Antibody design against a lactose/cellobiose transporter subunit

The target is PTS lactose/cellobiose transporter subunit IIA from Bacillales: MNYEETMMQLILHGGNARGAAYEALDKAEEYQFDEAEKLLQEAHEEFLKAHKFQTQLIQSQEEGTVPSFFMIHAQDHVMTAQAELQLIKRLIRQIRQIEKFEKRLEELEKKVGQNE

The starting antibody Fv, numbered sequentially along each chain: VH: QVQLTESGPGLVAPSQSLSITCTVSGFGLEGFGVHWVRQPPGKGLEWLVVIHSDYIELYNSALKSRLSISKDNSKSQVFLKMNSLQTDDTAMYYCARHSRLDYWGQGTTLTVSS VL: DIELTQSPATLSVTPGDSVSLSCRASQSVENAVHWYQQKSHESPRLLIKYANRRLSGIPSRFSGSGSGTDFTLSINSVETEDFGMYFCQQFFASSLTFGGGTKLEIK

Here is the predicted structure of the unmutated complex.
Amino acid sequence: MNYEETMMQLILHGGNARGAAYEALDKAEEYQFDEAEKLLQEAHEEFLKAHKFQTQLIQSQEEGTVPSFFMIHAQDHVMTAQAELQLIKRLIRQIRQIEKFEKRLEELEKKVGQNE
Amino acid sequence: QVQLTESGPGLVAPSQSLSITCTVSGFGLEGFGVHWVRQPPGKGLEWLVVIHSDYIELYNSALKSRLSISKDNSKSQVFLKMNSLQTDDTAMYYCARHSRLDYWGQGTTLTVSS
Amino acid sequence: DIELTQSPATLSVTPGDSVSLSCRASQSVENAVHWYQQKSHESPRLLIKYANRRLSGIPSRFSGSGSGTDFTLSINSVETEDFGMYFCQQFFASSLTFGGGTKLEIK
């Protein structure tokens, strides 16, 4: 696979990983945590594919050459996707706690309404 | 609720340019990319282009010289432009959400005719 | 570009029959195949992602299988609402491609 094809694979898999991560966040915001976890696994799978192509490019880089500007852009695409995936995982953990607090608040509101 | 809606001119003369708009709701273009796909009457689906949430664009290589894509996140709109239209560009044009094209618009028909 | 060849082009069946639709890739695409349904006058609808992962809300009579170059969409006990076009799509290469489609029609 040539340099340009490998760059396009980085962009494809990085975008797929980011897309799946945001879908997972959407599902978690609806408290559909099992579906969110499946989507995070899909995002991880896509990121592993992107990382594989990134490694191939690093290993095939000839000494004394510089990456093209488009290659730098493709690399940023992958790295920002990785950063967003990690932050989304953290956000989903917080949403799980929000669901727990909402359930507890609803139970307390029922008790207060019954006693008053 | 995730929705995509295409709007375009309907009828265009040969050699002119197409401009069509995808308006989205229920999700943000800051997190999701959008694809354009077309379907000639009675035929299959042809992928055209994607714009990712971070503005990286990938094009169908056969059509790249005639296509451009852009977006305005604040308006929730994605714009497709295609130059040098020919009669075989007559098709239904769809926008669909990246990454797995899980939500599609209803499509807008483009007819390229004298 | 990776070419996807779907067969048969048309499949005529009676409701209640079980069917299999084939998609063959010109090179290995691993599990990077999606399946779509398109009913008359409607937009495509995603059914199966990653060859065998059914979307939430899709009836359990739909299933997908395969990897590499050969993929199958199966419909157990076809219902009247299942008639229409079915497309496979690969997302292994950066230039996304669809198969030519299989028309599922009433006998």

Every structure and effect on binding described here comes from computation, not experiment.

1. Q: Would heavy Asp54→Tyr/Leu58→Asn be a predicted gain or loss for binding? Asp54 forms a salt bridge with target Arg18 and a hydrogen bond with target His77, while Leu58 rests against target Ile11. A: A loss. Tyr54 still meets His77 but makes neither polar link, and Asn58 shifts to target Met8. Losing either the charge pairing or the hydrophobic contact could be responsible.

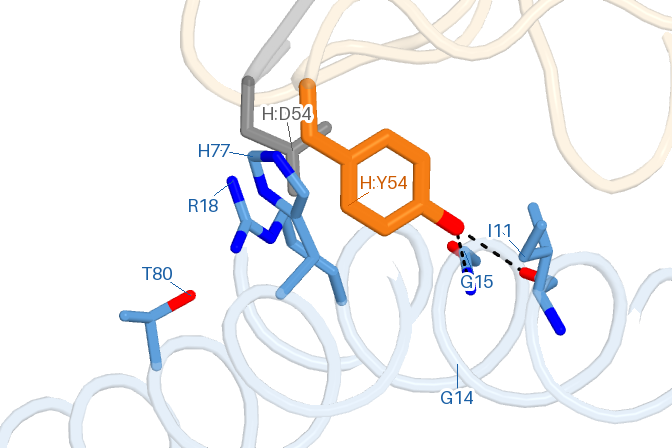
Heavy Asp54→Tyr near target Arg18 and His77, with the old side chain gray, the new one orange and target residues blue. Here and below, any dashes link polar atoms that lie close in one sampled model; the text counts only contacts that most of the models share.

2. Q: Does heavy Ser53→Asp improve predicted binding? The serine only grazes target Arg18. A: No, it stays about the same, and the starting design remains the running best. Asp53 brushes target Arg18 and His77 without forming a salt bridge, so its charge apparently adds little.

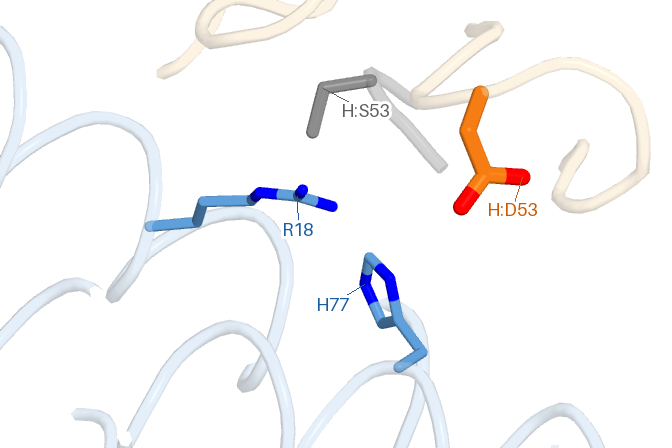
Heavy Ser53→Asp near target Arg18 and His77, with the old binder laid onto the new pose.

3. Q: If heavy His98→Lys were the only difference from the running best, would predicted binding remain the same? This CDR-H3 histidine lies against target Gly15 and Asn16, hydrogen-bonding to backbone there and to Asn16. A: No, it would fall sharply. The variant has no reliable bound structure. A flexible, charged lysine probably cannot reproduce the ring's close fit against the helix.

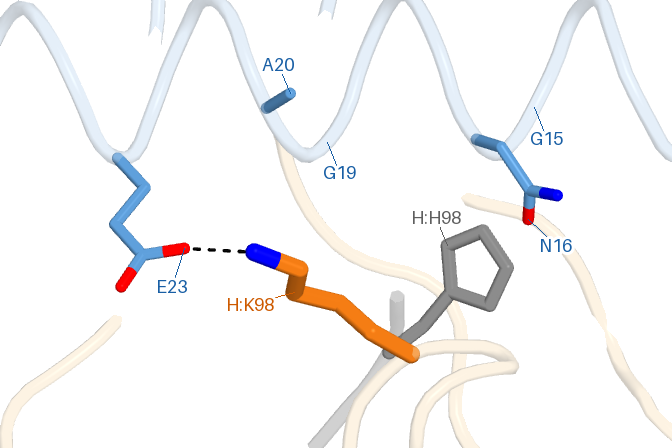
Heavy His98→Lys near target Gly15, Asn16 and Gly19.

4. Q: Is light Phe91→Ile/Leu96→Ala bad news for predicted binding? Both residues skim target Leu12, and Phe91 also skims target Asn16 and Glu46. A: Yes, it is bad news. Ile91 stays loosely near Leu12 and Asn16, while Ala96 makes no lasting contact. The larger side chains may support the shape of CDR-L3.

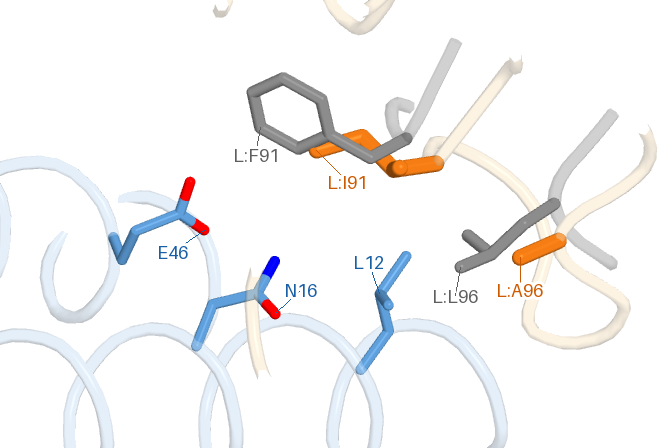
Light Phe91→Ile/Leu96→Ala near target Leu12, Asn16 and Glu46.

5. Q: Is predicted binding increased, decreased or unchanged by light Ser94→Leu/Leu96→Val? Ser94 sits against target Met8, and Leu96 is just within reach of target Leu12. A: Greatly decreased. The complex cannot be modelled with confidence, leaving no contacts to explain why. Crowding at 94 and lost support at 96 are both possible.

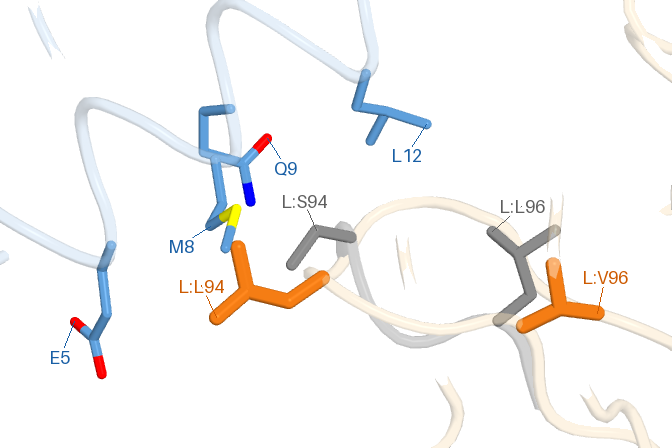
Light Ser94→Leu/Leu96→Val near target Met8, Gln9 and Leu12.

6. Q: Would light Ala93→Ser be a predicted gain or loss? The alanine lightly touches target Gln9 and Leu12. A: A gain, and this variant becomes the running best. Ser93 makes the same faint contacts. Elsewhere, heavy Arg100 settles against target Glu23 and light Ser94 leaves target Met8, but these shifts do not clearly explain the improvement.

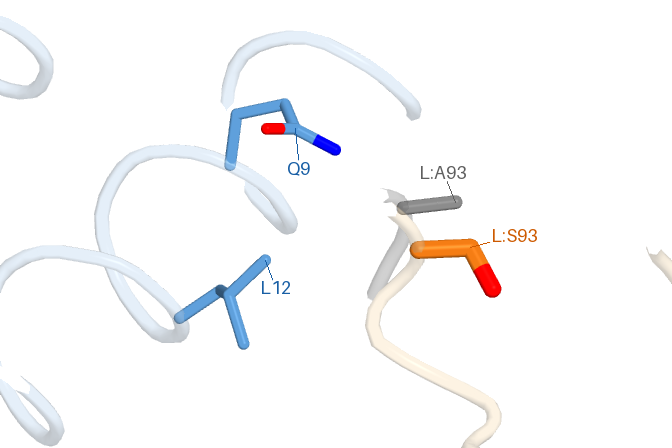
Light Ala93→Ser near target Gln9 and Leu12.

7. Q: Does light Phe91→Glu make the modelled binding stronger? The ring sits at the fringe of target Leu12, Asn16 and Glu46. A: No, it is much weaker. Glu91 presses against Leu12, and heavy Ser99 loses target Asn16. An acid probably fares poorly between a leucine and another acid, and, as with isoleucine, the ring's bulk is gone.

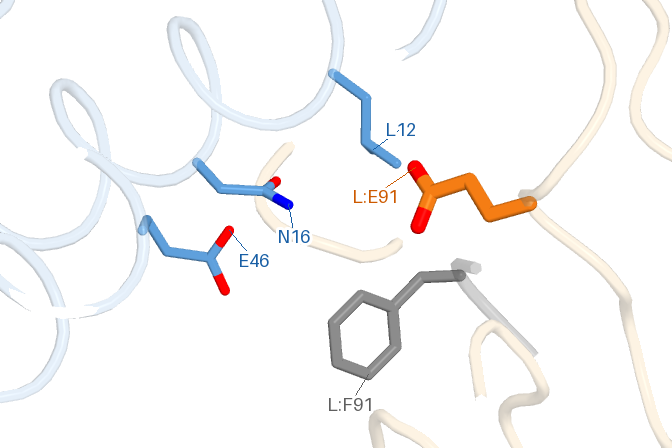
Light Phe91→Glu near target Leu12, Asn16 and Glu46.

8. Q: With light Lys49→Gly/Tyr50→Met, would predicted binding remain the same? The framework lysine forms a salt bridge with target Glu42, while Tyr50 lies across target Glu42 and Glu46 and hydrogen-bonds to the latter. A: No, it would decrease. Gly49 has no steady contact, and Met50 meets only Glu42. This acidic patch likely prefers the positive charge and hydroxyl it has lost.

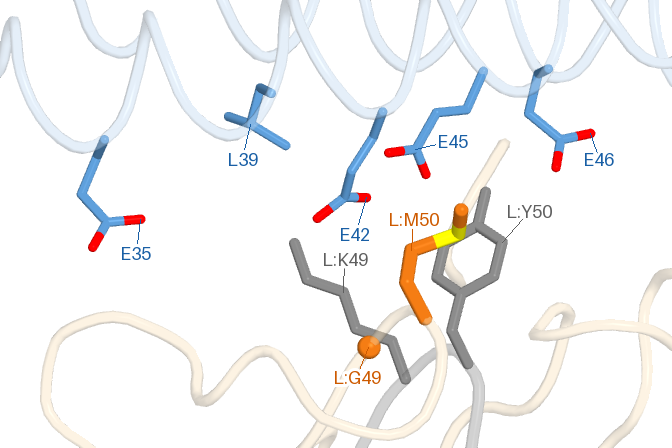
Light Lys49→Gly/Tyr50→Met near target Glu42, Glu45 and Glu46.

9. Q: Is heavy Arg97→His/His98→Asn bad news for predicted binding? Arg97 pairs with target Asp26, and His98 fits against target Gly15, hydrogen-bonding to its backbone. A: Yes, very bad news. No dependable binding arrangement emerges. This fits the idea that the ring at 98 matters, though losing the arginine could also contribute.

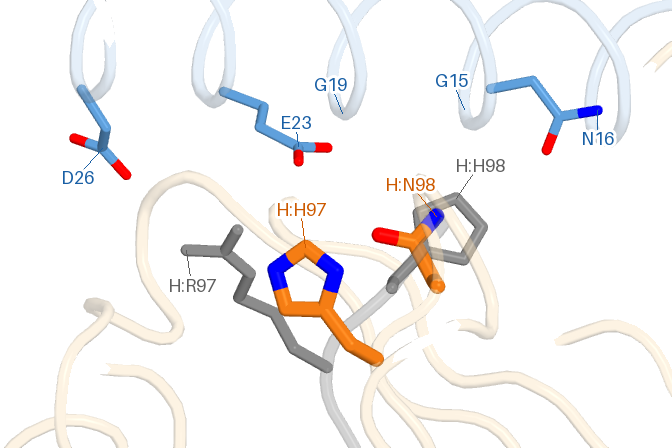
Heavy Arg97→His/His98→Asn near target Gly15, Asn16 and Asp26.

10. Q: How would you classify predicted binding after heavy Ser53→Thr: increased, decreased or unchanged? The serine has only marginal contact with target Arg18. A: Decreased. Thr53 makes firmer contact with Arg18, so the contacts do not explain the loss. Since aspartate is tolerated, threonine's branching next to the backbone may be the difficulty.

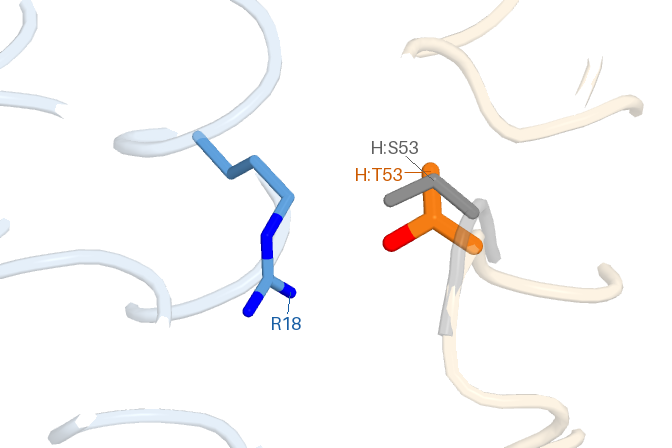
Heavy Ser53→Thr beside target Arg18.

11. Q: Would heavy Gly31→His/Ile56→Leu be a predicted gain or loss? Gly31 grazes target Arg18 and Tyr22, while Ile56 nestles against target Ile11, His73 and His77. A: A gain, and both mutations join the running best. His31 lies against Tyr22, Leu56 keeps the isoleucine's partners, and heavy Leu58 now also reaches target Met8 and Leu12. The added ring contact or a better hydrophobic fit could account for it.

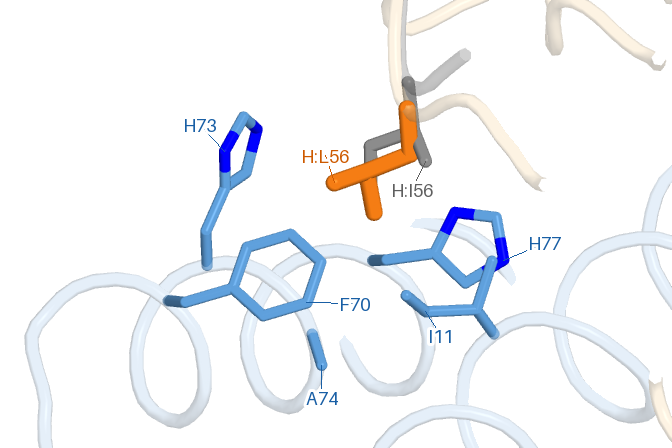
Heavy Ile56→Leu near target Ile11, His73 and His77.

12. Q: Does light Phe92→Tyr improve predicted binding? Phe92 hydrogen-bonds to target Gln9 through its backbone. A: No, it stays about the same, and the running best keeps phenylalanine. Tyr92 preserves that bond, and its hydroxyl seems to find no partner on the target.

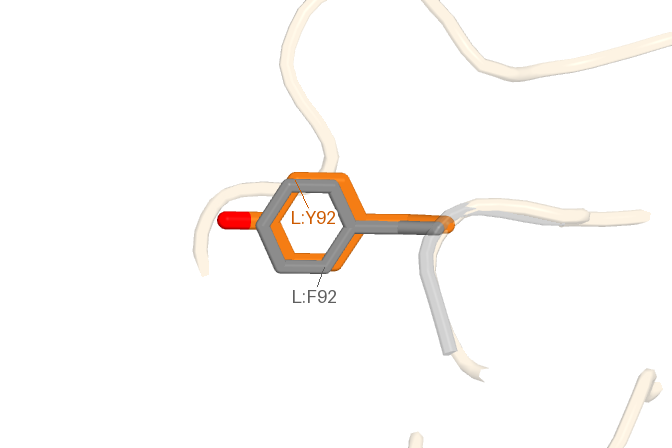
Light Phe92→Tyr, with no target residue close enough to be drawn.

13. Q: If heavy His52→Leu/Arg100→Lys were the only change, would predicted binding remain the same? His52 touches target Gly15 and His77, and Arg100 forms salt bridges with target Glu23 and Glu42. A: No, it would increase, and both mutations are carried forward. Leu52 covers Gly15, while Lys100 keeps the salt bridges and lies closer along Glu42. Light Asn31 also gains a hydrogen bond to target Lys49. Leucine may suit the helix surface exposed at glycine, or lysine may fit better between the acids.

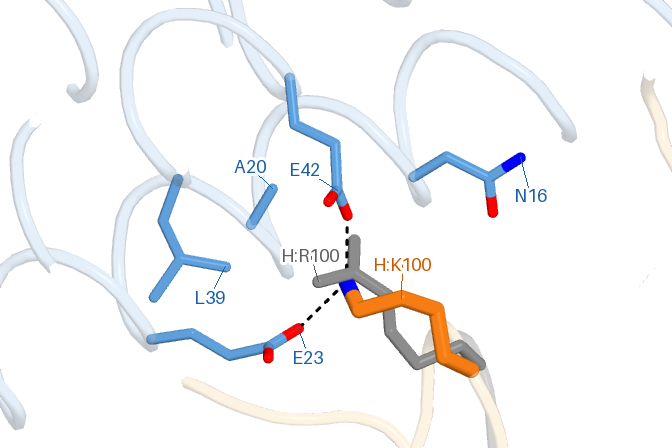
Heavy Arg100→Lys near target Glu23, Leu39 and Glu42.

14. Q: Is heavy Lys100→Tyr/light Ala32→Phe bad news for predicted binding? Lys100 bridges target Glu23 and Glu42, whereas Ala32 has no consistent contact. A: No, it is neither good nor bad, and the running best stands. Tyr100 meets target Asn16 and hydrogen-bonds to target Glu46, while Phe32 reaches target Gln9, His13 and Phe53. These additions may offset the lost salt bridges and heavy His98's lost bond to target Gly15.

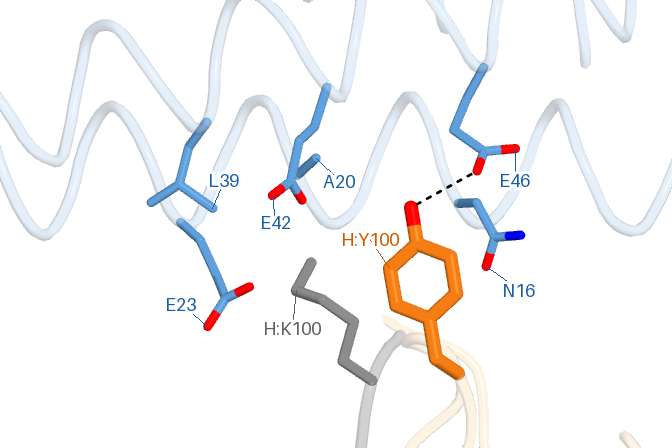
Heavy Lys100→Tyr near target Asn16, Glu23, Glu42 and Glu46.

15. Q: Is predicted binding increased, decreased or unchanged by heavy Leu52→Ile/light Tyr50→Ile? Leu52 covers target Gly15, and Tyr50 touches target Glu42 and hydrogen-bonds to target Glu46. A: Sharply decreased. Ile52 moves to target Ile11, Ile50 retains only Glu42, and heavy Asp54 loses its links to target Arg18 and His77. A displaced CDR-H2 and the missing tyrosine hydroxyl are both plausible causes.

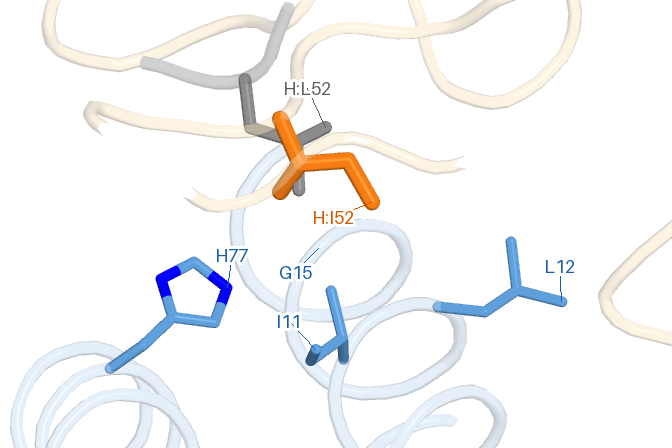
Heavy Leu52→Ile near target Ile11, Gly15 and His77.

16. Q: Would heavy Leu58→Ser be a predicted gain or loss? The leucine rests on target Met8, Ile11 and Leu12. A: A loss. Ser58 scarcely reaches Met8. This mutation stands alone and agrees with the earlier asparagine variant, suggesting that the greasy patch needs a sizeable hydrophobic partner.

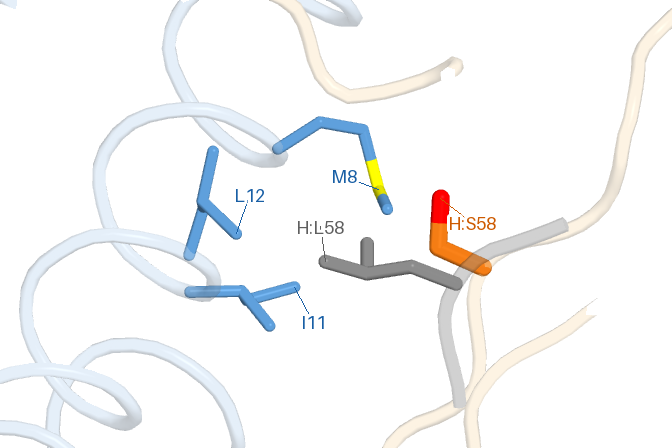
Heavy Leu58→Ser near target Met8, Ile11 and Leu12.

17. Q: Does heavy Leu56→Ile/Lys100→Gln strengthen predicted binding? Leu56 contacts target Ile11, His73 and His77, and Lys100 pairs with target Glu23 and Glu42. A: No, it weakens greatly. Ile56 keeps the same partners, but Gln100 only brushes the acids. Losing salt bridges without the compensation seen in the tyrosine variant is a likely cause, although the return to isoleucine may contribute.

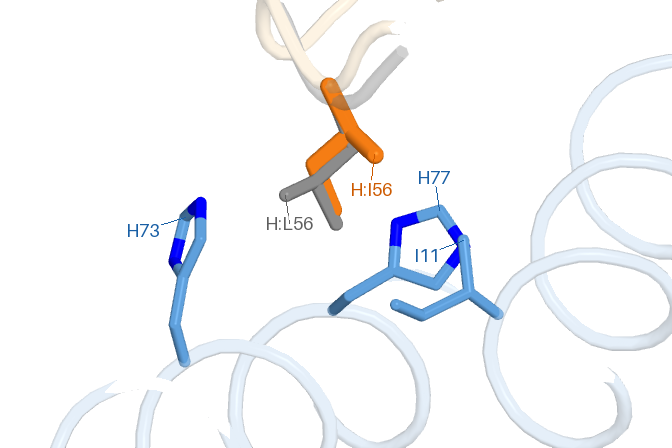
Heavy Leu56→Ile near target Ile11, His73 and His77.

The best design overall is variant 13, which carries heavy Gly31→His/His52→Leu/Ile56→Leu/Arg100→Lys and light Ala93→Ser. It has a confidently modelled interface and is predicted to bind far better than the starting design.

Its sequence is: VH: QVQLTESGPGLVAPSQSLSITCTVSGFGLEHFGVHWVRQPPGKGLEWLVVILSDYLELYNSALKSRLSISKDNSKSQVFLKMNSLQTDDTAMYYCARHSKLDYWGQGTTLTVSS VL: DIELTQSPATLSVTPGDSVSLSCRASQSVENAVHWYQQKSHESPRLLIKYANRRLSGIPSRFSGSGSGTDFTLSINSVETEDFGMYFCQQFFSSSLTFGGGTKLEIK

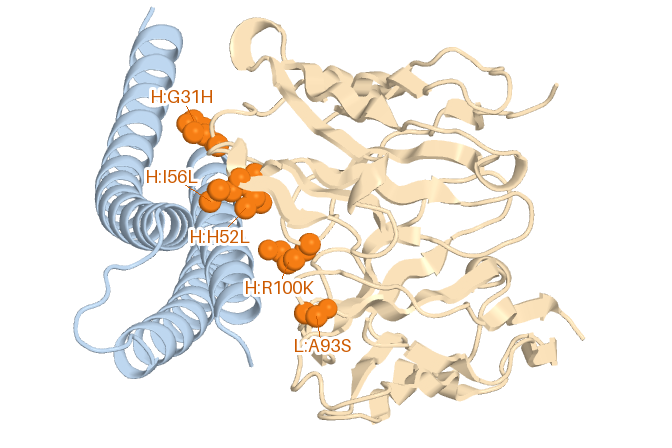
The whole final complex, with the target pale blue, the binder pale orange and the side chains that differ from the start as orange spheres.

The predictions favor hydrophobic cover for target Met8, Ile11, Leu12 and Gly15, supplied by leucines at heavy 52, 56 and 58, with the clearest evidence at 58. They also favor histidine at heavy 98 against target Gly15 and Asn16, and a retained phenylalanine at light 91. Serine at light 93 helps for unclear reasons.

Around this center, the favored designs offer complementary partners: heavy Asp54 for target Arg18 and His77, heavy His31 for target Tyr22, heavy Lys100 for target Glu23 and Glu42, and light Lys49 and Tyr50 for target Glu42 and Glu46. Evidence for these comes from paired mutations, so their individual contributions remain uncertain.

The predictions argue against replacing heavy His98, putting a small polar residue at heavy 58 or threonine at heavy 53, placing an acid at light 91, and removing salt bridges or hydrogen bonds without compensating contacts.